# Reading a nanobody interface, one substitution at a time

Let's begin with the two sequences. The target is a WYL domain-containing protein from Thalassobacillus, and the sequence shown may be only one domain of it.

Target: MNGVLHRAQDSGKKLEMIYVSCDNQITHRIVKVLQVNEEEILAFCYKRRQVRRFKKNNILSVGSIRKQIGA

The binder is a nanobody, a single antibody domain that reaches its target with three loops, CDR1, CDR2 and CDR3. Residues are numbered sequentially along each chain, not by an antibody scheme.

Starting binder: QVQLQESGGGLVAAGGSLRLSCAASGNVSSIIVDGWYRQAPGKERELVASIVSEDLINYADSVKGRFTISRDNAKNTVYLAMASLKPEDTAVYYCAAITAAGVPDDDGELEDYDYWGQGTQVTVSS

Backbone model:
């Protein structure tokens, strides 16, 4: 997971993320990773259109957006 | 501890141009988001433009195509270039910043800027 996060920070590419909110809801996010810290990340959340803090312990999965809907 | 100071406001004719500057001092390396807000008389303060990185810039619909936000990291200064100004652009313009420490948790309150300038008046005459 940390390798994917650092590569996304370096590339500036969007990342898919499954994140558990504080009320234990599983959420799907599209983010641009801005800063990767030991226990958290700072990322622009496209759904919220804001920069937010995400705890690494609440990140269930991350993945690159490999294929956009094309022809 | 970041201090922000706007400059470049003034009176300008409709259709004219103006460039606002926001000089940052203090712990400037902690800044994650820079923004320009404006408040017209009798209205709530509104976002005009924000910059997170060179490739993540946001504009209010009312200013798209006319205003450009940019950042000069060597001078720790953020600019708002305003072109094709209209009387409805008349407002006090504030620069603002969010530092890494001020970034809210995902489930926290809406994004609030930690630091604000004192404001600079822009008046667009017909």
């Amino acid at each position: 997971m940390n390798g994917v996060l650092h590569r996304a920070q370096d590339s500036g590419k969007k990342l898919e993320m499954i994140y558990v909110s504080c009320d234990n809801q599983i959420t799907h996010r599209i983010v641009k990773v801005l800063q990767v810290n030991e226990e958290e990340i700072l990322a622009f959340c496209y759904k919220r259109r804001q920069v937010r803090r995400f705890k690494k312990n609440n990140i269930l999965s991350v993945g690159s957006i490999r294929k956009q809907i094309g022809a | 501890q970041v201090q922000l100071q706007e400059s470049g406001g003034g009176l300008v004719a409709a259709g004219g141009s103006l460039r606002l500057s926001c000089a940052a001092s203090g712990n400037v390396s902690s800044i994650i988001v820079d923004g320009w807000y404006r408040q017209a008389p009798g209205k709530e303060r509104e976002l005009v433009a924000s910059i997170v990185s060179e490739d993540l810039i946001n504009y209010a619909d009312s200013v798209k195509g006319r205003f450009t936000i940019s950042r000069d990291n060597a001078k720790n200064t953020v600019y708002l270039a305003m072109a094709s100004l209209k009387p409805e652009d008349t407002a006090v313009y504030y620069c603002a910043a969010i530092t890494a420490a001020g970034v809210p948790d995902d489930d926290g309150e809406l994004e609030d800027y930690d630091y604000w300038g004192q404001g600079t008046q822009v008046t667009v005459s017909s």

Everything that follows, structures and binding effects alike, comes out of computation; nothing here was measured at the bench.

Now the site. Most of it lies on target strands, with C22, Y46 and R48 in loops. It has two characters. One is greasy: L34, L42, F44 and V51. The other is strongly basic: R29, K32, R48, R49, R52 and R53.

The starting binder is modelled to answer both. From CDR1, I32 and V33 rest against V51, and I32 also meets L42. From CDR2, V52 covers L34 and V51, L56 meets F44, and D55 forms a salt bridge with K32. CDR3 supplies the rest: V103 sits over L42, V51, R52 and R53, while D105 and D106 pair with target arginines. Keep that division in mind, and try to guess each outcome before I give it.

## Trial 1: P104D

P104 is in CDR3. In the starting design it lies against the target's R52, and its backbone hydrogen-bonds with the backbone of R53. The substitution replaces a compact, uncharged ring with an acid, next to two arginines.

It is predicted to weaken binding by a large margin, so the starting design remains the best design so far. The model finds no reliable placement for this variant, which leaves no new contacts to read. Opposite charge alone is evidently not enough here; one possible reason is that aspartate lacks proline's rigid, nonpolar surface.

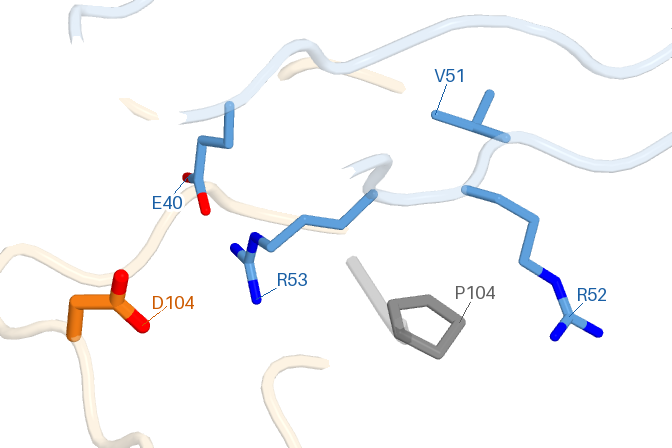
P104D laid onto the earlier design's pose, with the old side chain gray, the new one orange and target residues E40, V51, R52 and R53 blue. Dashes in these pictures mark polar contacts in a single prediction; only those that persist from model to model count as bonds in the text.

## Trial 2: P104Y

The same proline, with the same contacts to R52 and R53, now gives way to tyrosine. This time the newcomer is large and aromatic, with no charge.

Again the computed effect is a large loss of binding, and the starting design stays in front. No dependable placement emerges for Y104 either. Its bulk may be hard to fit, though with no trustworthy contacts that remains a guess.

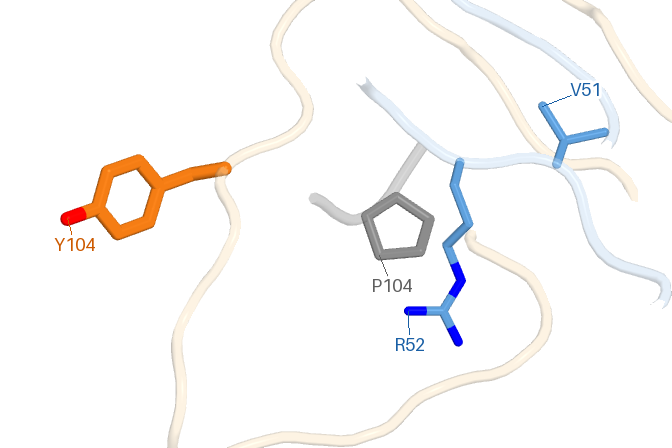
P104Y laid onto the earlier design's pose, with target residues V51 and R52.

## Trial 3: A101P

A101 is also in CDR3. Its side chain is tiny, and in the starting design it only grazes the target's R53. The substitution brings in proline, which stiffens the backbone.

Despite that slender contact, A101P is predicted to weaken binding greatly, and it is not kept. The binder's placement becomes uncertain. A plausible reason is that proline restricts the shapes this loop can take, which would matter more than the little contact alanine makes.

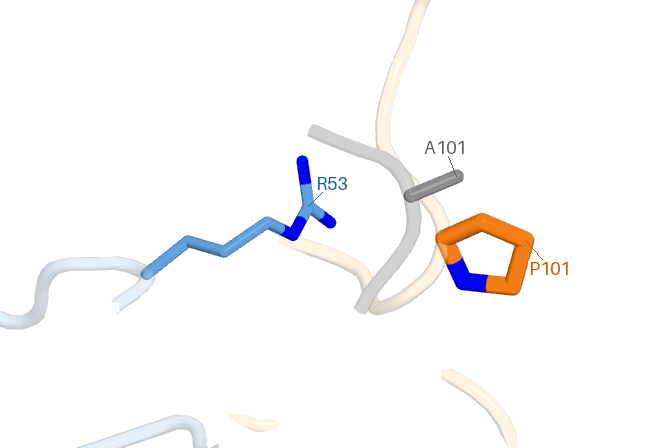
A101P laid onto the earlier design's pose, with target residue R53.

## Trial 4: E111P

E111 lies near the far end of CDR3 and has no steady contact with the target in the starting design. Here proline replaces its charged side chain.

Predicted binding is essentially unchanged, and the starting design is retained. P111 makes only a faint contact with the target's Q50. The likely reading is simple: the glutamate was contributing little, and the proline adds little in its place.

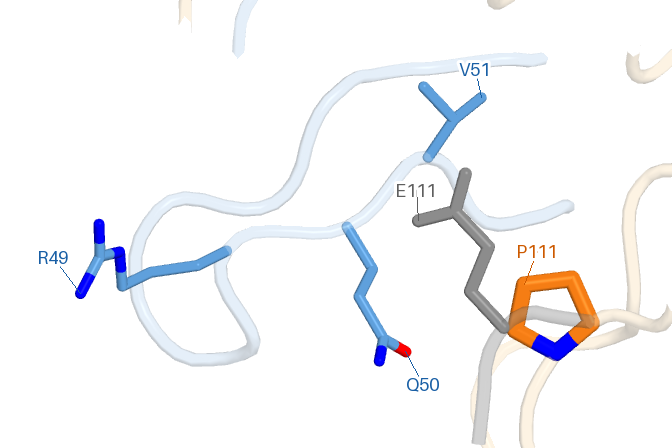
E111P in close-up, with target residues R49, Q50 and V51.

## Trial 5: D106P

D106 is the busiest residue in the starting CDR3. It forms salt bridges with the target's R29 and R48, touches Y19 and F54, and makes backbone hydrogen bonds to R48, R52 and R53. Proline carries no charge to offer those arginines.

D106P is predicted to weaken binding severely, so the best design so far does not change. No confident arrangement survives in the model. Losing the negative charge among basic residues is a reasonable suspect, although proline changes the backbone as well.

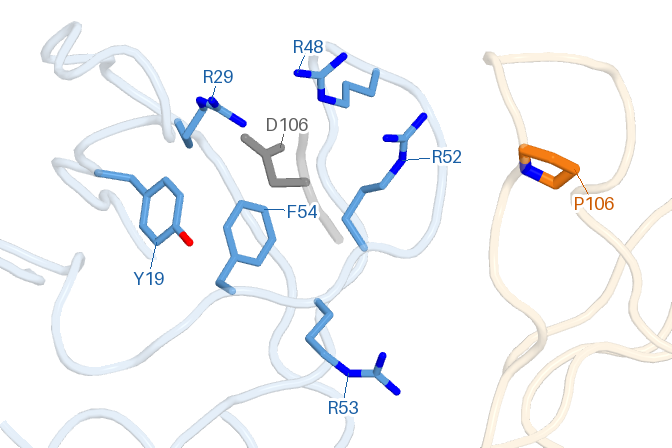
D106P laid onto the earlier design's pose, with target residues Y19, R29, R48, R52, R53 and F54.

## Trial 6: L56H

We move to CDR2, where L56 sits against the target's F44. The substitution exchanges a greasy side chain for histidine, which is more polar.

The predicted loss of binding is large, and leucine stays. The variant has no reliably modelled position, so its contacts can't be listed. The result would fit a need for a nonpolar side chain beside F44, with basic K32 nearby giving histidine little welcome.

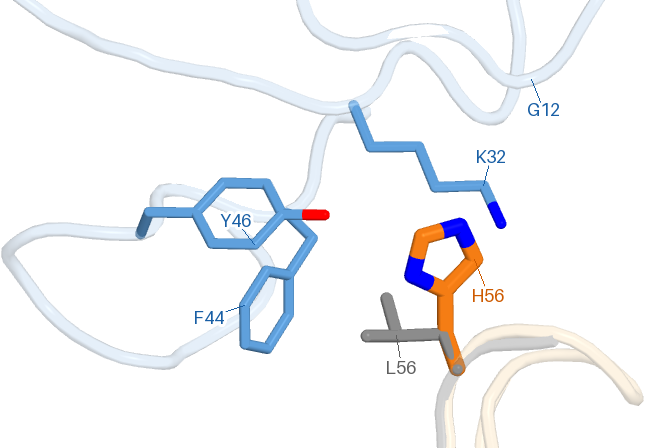
L56H laid onto the earlier design's pose, with target residues G12, K32, F44 and Y46.

## Trial 7: G108S

Back in CDR3, G108 has no side chain, and its backbone hydrogen-bonds to the target's R52. Serine adds a small polar group.

This substitution is predicted to strengthen binding, by a plain margin. G108S becomes the best design so far and is carried forward. S108 keeps the same backbone bond to R52, and its side chain shows no new contact of its own. The gains lie elsewhere: L56 now reaches K32, N58 hydrogen-bonds to the backbone of R49, and E111 hydrogen-bonds to Q50, while I32 loses L42. Serine is less flexible than glycine, so a steadier loop may be part of the reason.

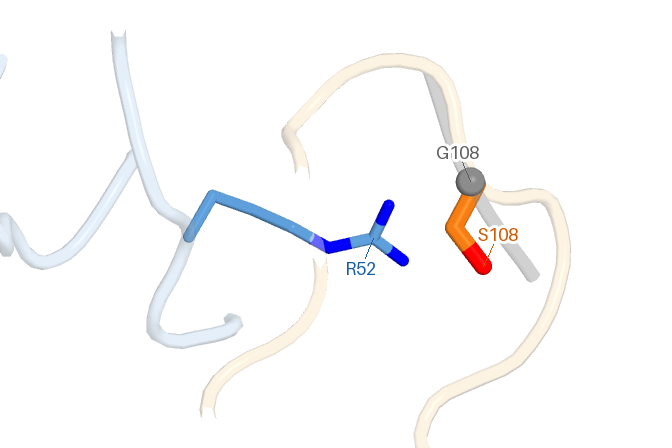
G108S in close-up, with target residue R52.

## Trial 8: V33I

From here the background contains S108. V33, in CDR1, rests against the target's V51. Isoleucine is just as greasy and slightly larger.

V33I is predicted to weaken binding, and valine is kept. I33 still touches V51, but other contacts go: I32 with V51, L56 with K32, and N58 with the backbone of R49. The small increase in size may be enough to disturb the neighbours.

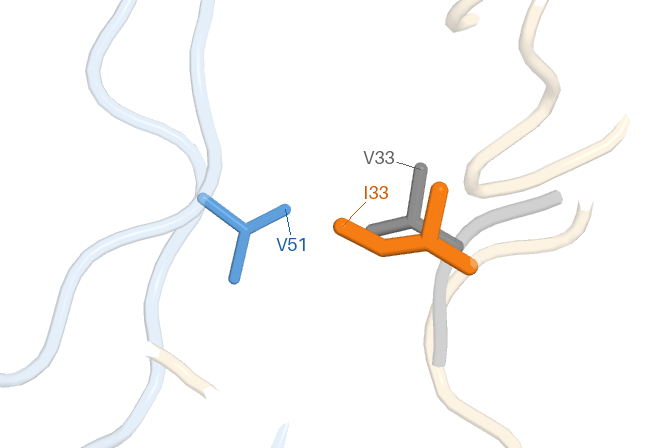
V33I in close-up, with target residue V51.

## Trial 9: A101Y

A101 returns, now with a backbone hydrogen bond to the target's R53. The substitution puts a large aromatic side chain where there was almost none.

Predicted binding falls sharply, and the G108S design remains the best. The model cannot place the tyrosine variant with confidence. A bulky ring may crowd this part of the loop, but the missing contacts leave that open.

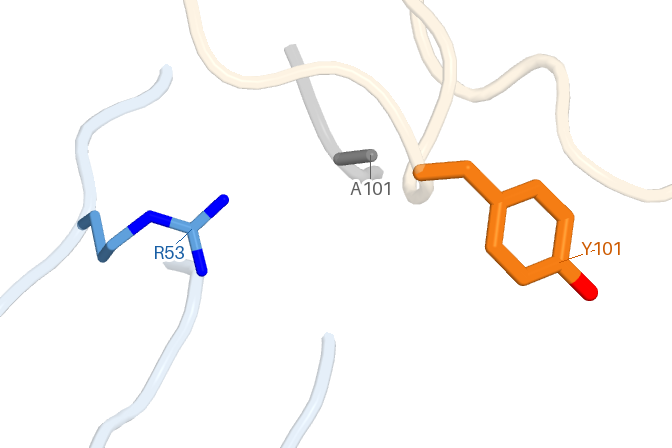
A101Y laid onto the earlier design's pose, with target residue R53.

## Trial 10: A101P

This is the substitution from trial 3, repeated with S108 present. As before, A101 begins with its backbone bonded to the target's R53.

The predicted loss is again large, and alanine is retained. This time the variant can be placed, and P101 even keeps the backbone bond to R53. What disappears is L56's contact with K32 and E111's hydrogen bond to Q50. Those losses look modest beside the size of the effect; proline's stiffness may carry a cost the contacts don't show.

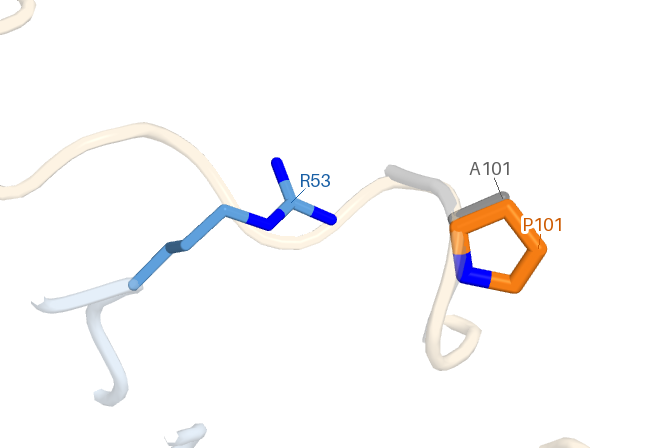
A101P in close-up, with target residue R53.

## Trial 11: D106P

Another repeat, this time of trial 5. In the current best, D106 has its salt bridges with the target's R29 and R48, its backbone bonds to R48, R52 and R53, and a contact with F54.

Now predicted binding is about level, so nothing is carried forward. P106 gives up the salt bridges and backbone bonds, and touches Y19, R52 and F54 instead. Elsewhere, I32 regains L42 and I57 gains a backbone bond to R49. Nonpolar contact may be compensating for lost charge, but the contacts don't explain why the same substitution costs so much in the starting design.

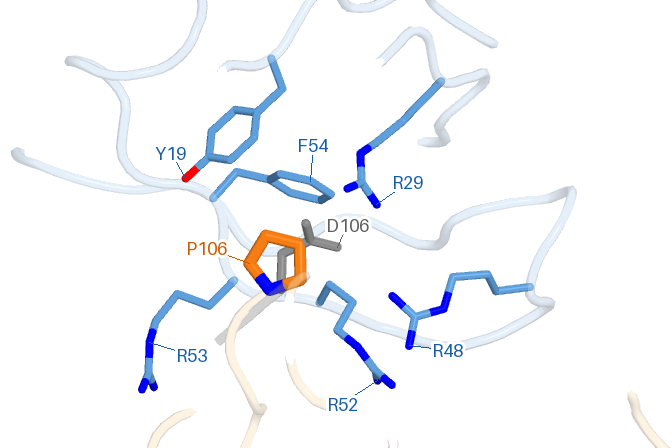
D106P in close-up, with target residues Y19, R29, R48, R52, R53 and F54.

## Trial 12: V33P

V33 again, still resting on the target's V51. Proline is nonpolar too, but rigid.

V33P is predicted to weaken binding heavily, and valine holds its place. No trustworthy position is found for the variant. Because proline is itself nonpolar, greasiness can't be the whole requirement here; its constraint on the backbone is a likely problem.

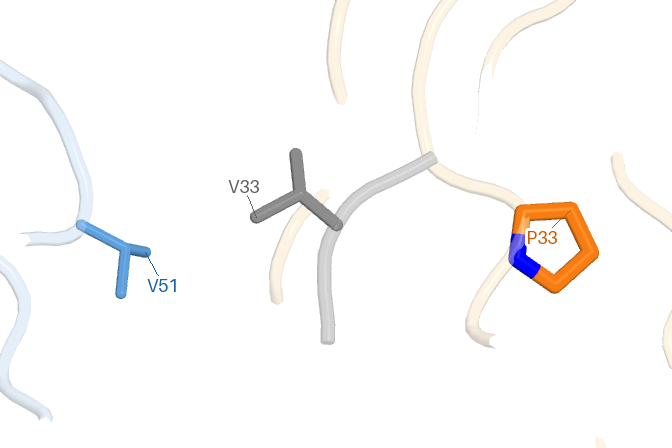
V33P laid onto the earlier design's pose, with target residue V51.

## Trial 13: A101K

A101 now becomes lysine: long, flexible and positively charged, close to the target's R53, which is positive too.

Predicted binding is practically the same, and alanine stays. K101 retains the backbone bond to R53. So size alone does not rule out a residue here. Lysine's flexibility may let it avoid the crowding and like-charge repulsion one might fear.

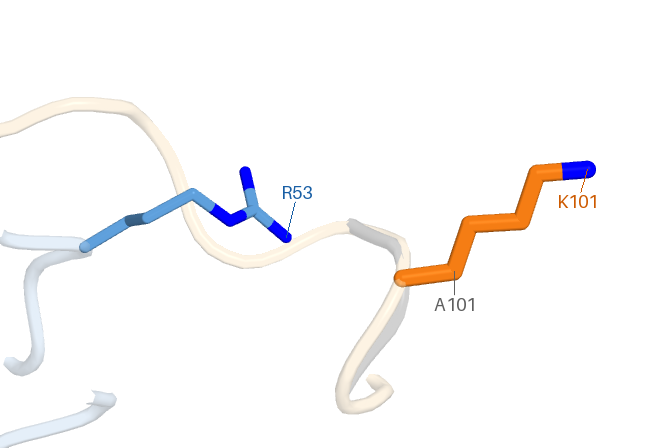
A101K in close-up, with target residue R53.

## Trial 14: D105G

D105 in CDR3 forms a salt bridge with the target's R53 and a backbone hydrogen bond to R52. Glycine removes the side chain altogether.

D105G is predicted to weaken binding, and the aspartate is kept. G105 has only slight contact with R52 and R53. Losing a negative charge opposite an arginine is the natural explanation.

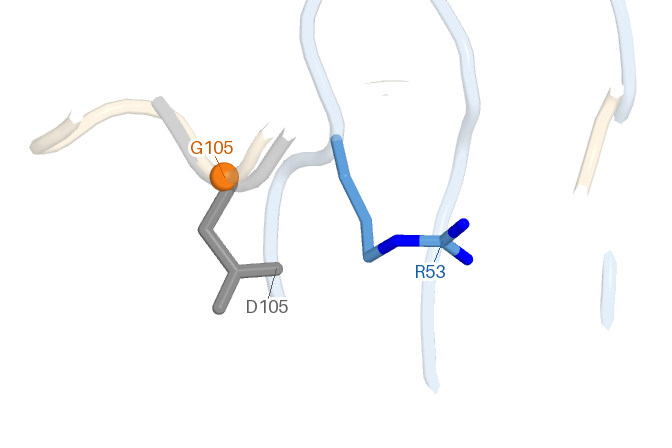
D105G in close-up, with target residue R53.

## Trial 15: E54Q

In CDR2, E54 lies against the target's K32. Glutamine is nearly the same size but has no charge.

Predicted binding barely moves, and the best design so far stands. Q54 has no steady contact, and N58 loses its hydrogen bond to the backbone of R49. D55 next door already pairs with K32 in the starting design, which may be why E54's charge seems dispensable.

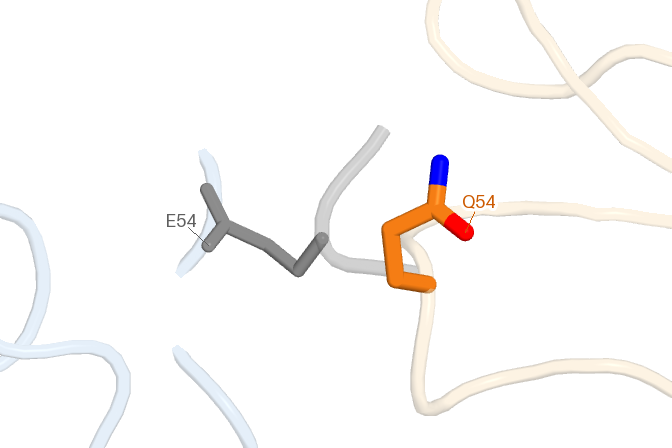
E54Q in close-up, with the old binder laid onto the new pose and no target residue close enough to be drawn.

## Trial 16: E111Y

E111 had no steady partner at the start, but in the current best it hydrogen-bonds to the target's Q50 and lies against it. Tyrosine exchanges the acid for an aromatic ring with a hydroxyl group.

E111Y is predicted to strengthen binding by a large margin. It is carried forward, so the best design so far now has both S108 and Y111. Y111 covers Q50 and R52, and its side chain hydrogen-bonds to the backbone of V51; P104 loses its contact with R52. The broad ring plus a polar group probably suits this mixed surface better than glutamate does.

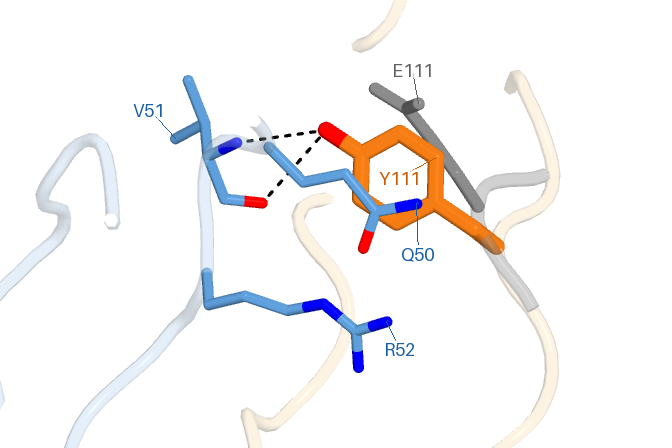
E111Y in close-up, with target residues Q50, V51 and R52.

## Trial 17: L110Y

Next door, L110 makes only a light contact with the target's R52. The substitution offers a second tyrosine right beside Y111.

There is no real change in predicted binding, and leucine remains. Y110 touches R52 just as lightly. An aromatic ring seems to help only where it can reach the target.

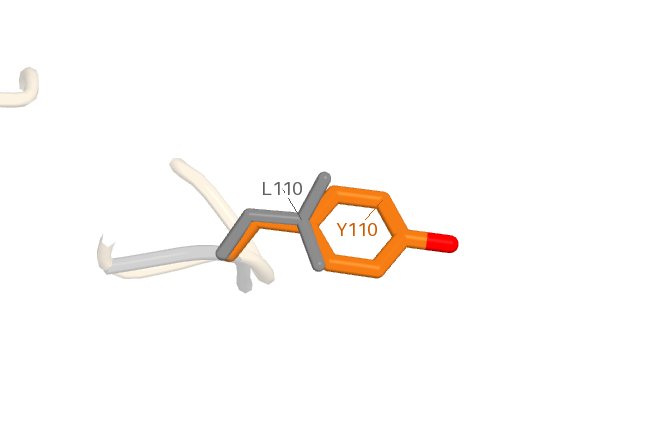
L110Y in close-up, with no target residue close enough to be drawn.

## Trial 18: Y111T

Y111, with its contacts to the target's Q50 and R52 and its bond to the backbone of V51, is replaced by threonine. That keeps a hydroxyl group but removes the ring.

The predicted weakening is large, and tyrosine stays. T111 has no steady contact. P104 regains R52, but N58 loses its contact with R49, and D107 its hydrogen bond to the backbone of C22. A hydroxyl without the ring's size and reach is apparently insufficient.

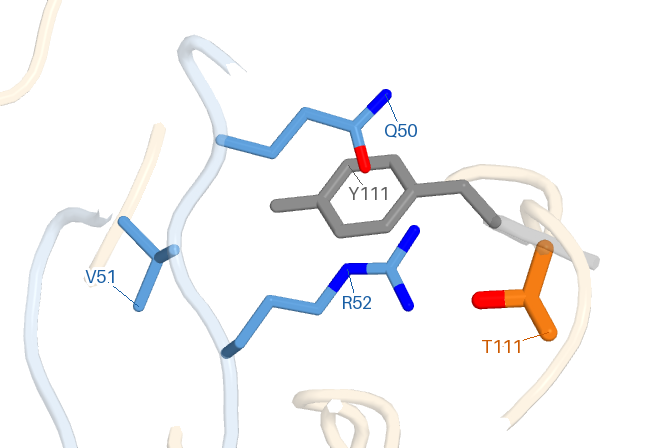
Y111T in close-up, with target residues Q50, V51 and R52.

## Trial 19: D105G

D105G comes back, now with Y111 present. D105 still pairs with the target's R53 and makes a backbone bond to R52.

Once more it is predicted to weaken binding, and it is not adopted. G105 keeps the backbone bond to R52 but not the salt bridge. Backbone bonds from A101 to R53 and D106 to R52 also vanish, as does D107's bond to the backbone of C22. The lost charge is the common thread with trial 14.

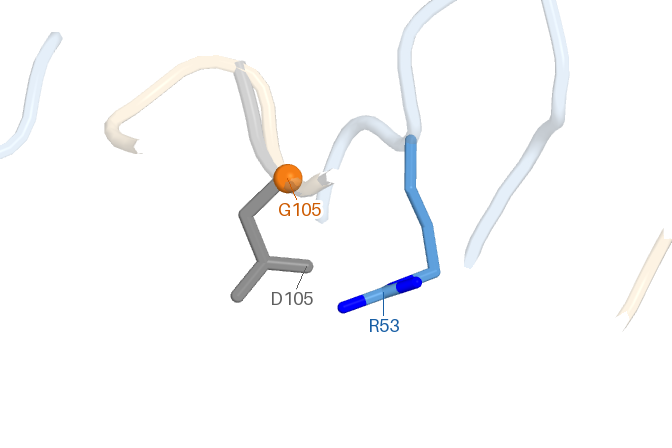
D105G in close-up, with target residue R53.

## The final design

The overall best is the starting nanobody with G108S/E111Y, and it is predicted to bind far more strongly than the start.

Final binder: QVQLQESGGGLVAAGGSLRLSCAASGNVSSIIVDGWYRQAPGKERELVASIVSEDLINYADSVKGRFTISRDNAKNTVYLAMASLKPEDTAVYYCAAITAAGVPDDDSELYDYDYWGQGTQVTVSS

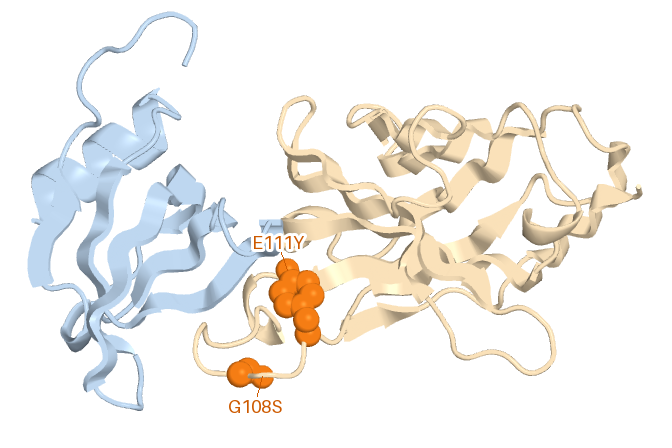
The whole final complex, with the target pale blue, the binder pale orange and the side chains that differ from the start shown as orange spheres.

## What this target wants from a binder

The predictions favor a binder that meets the greasy patch with nonpolar side chains and the arginines with acids.

At 33, valine does better than slightly larger isoleucine or rigid proline. At 56, leucine suits F44, and histidine is best avoided. I32, V52 and V103 also cover the greasy patch, but they were never varied, so their importance is inferred from contacts alone. The same caution applies to D55, opposite K32.

At 105, the predictions favor an acid facing R53: glycine costs binding in two backgrounds. At 106, aspartate looks like the safer choice, with real doubt, since proline is very costly in the starting design and neutral once S108 is present.

Loop shape seems to matter as much as contact. Position 104 favors proline over aspartate or tyrosine. Position 101 accepts alanine or lysine, but not proline or tyrosine. At 108, serine improves on glycine, though its side chain shows no contact that explains why.

The strongest single lesson is at 111. Tyrosine, reaching Q50, R52 and the backbone of V51, is favored well above glutamate, and threonine falls far short of it. Positions 54 and 110 look tolerant of the one change tried at each. Above all, the predictions advise against judging a substitution by charge or size alone: where the side chain sits, and what the loop allows, count too.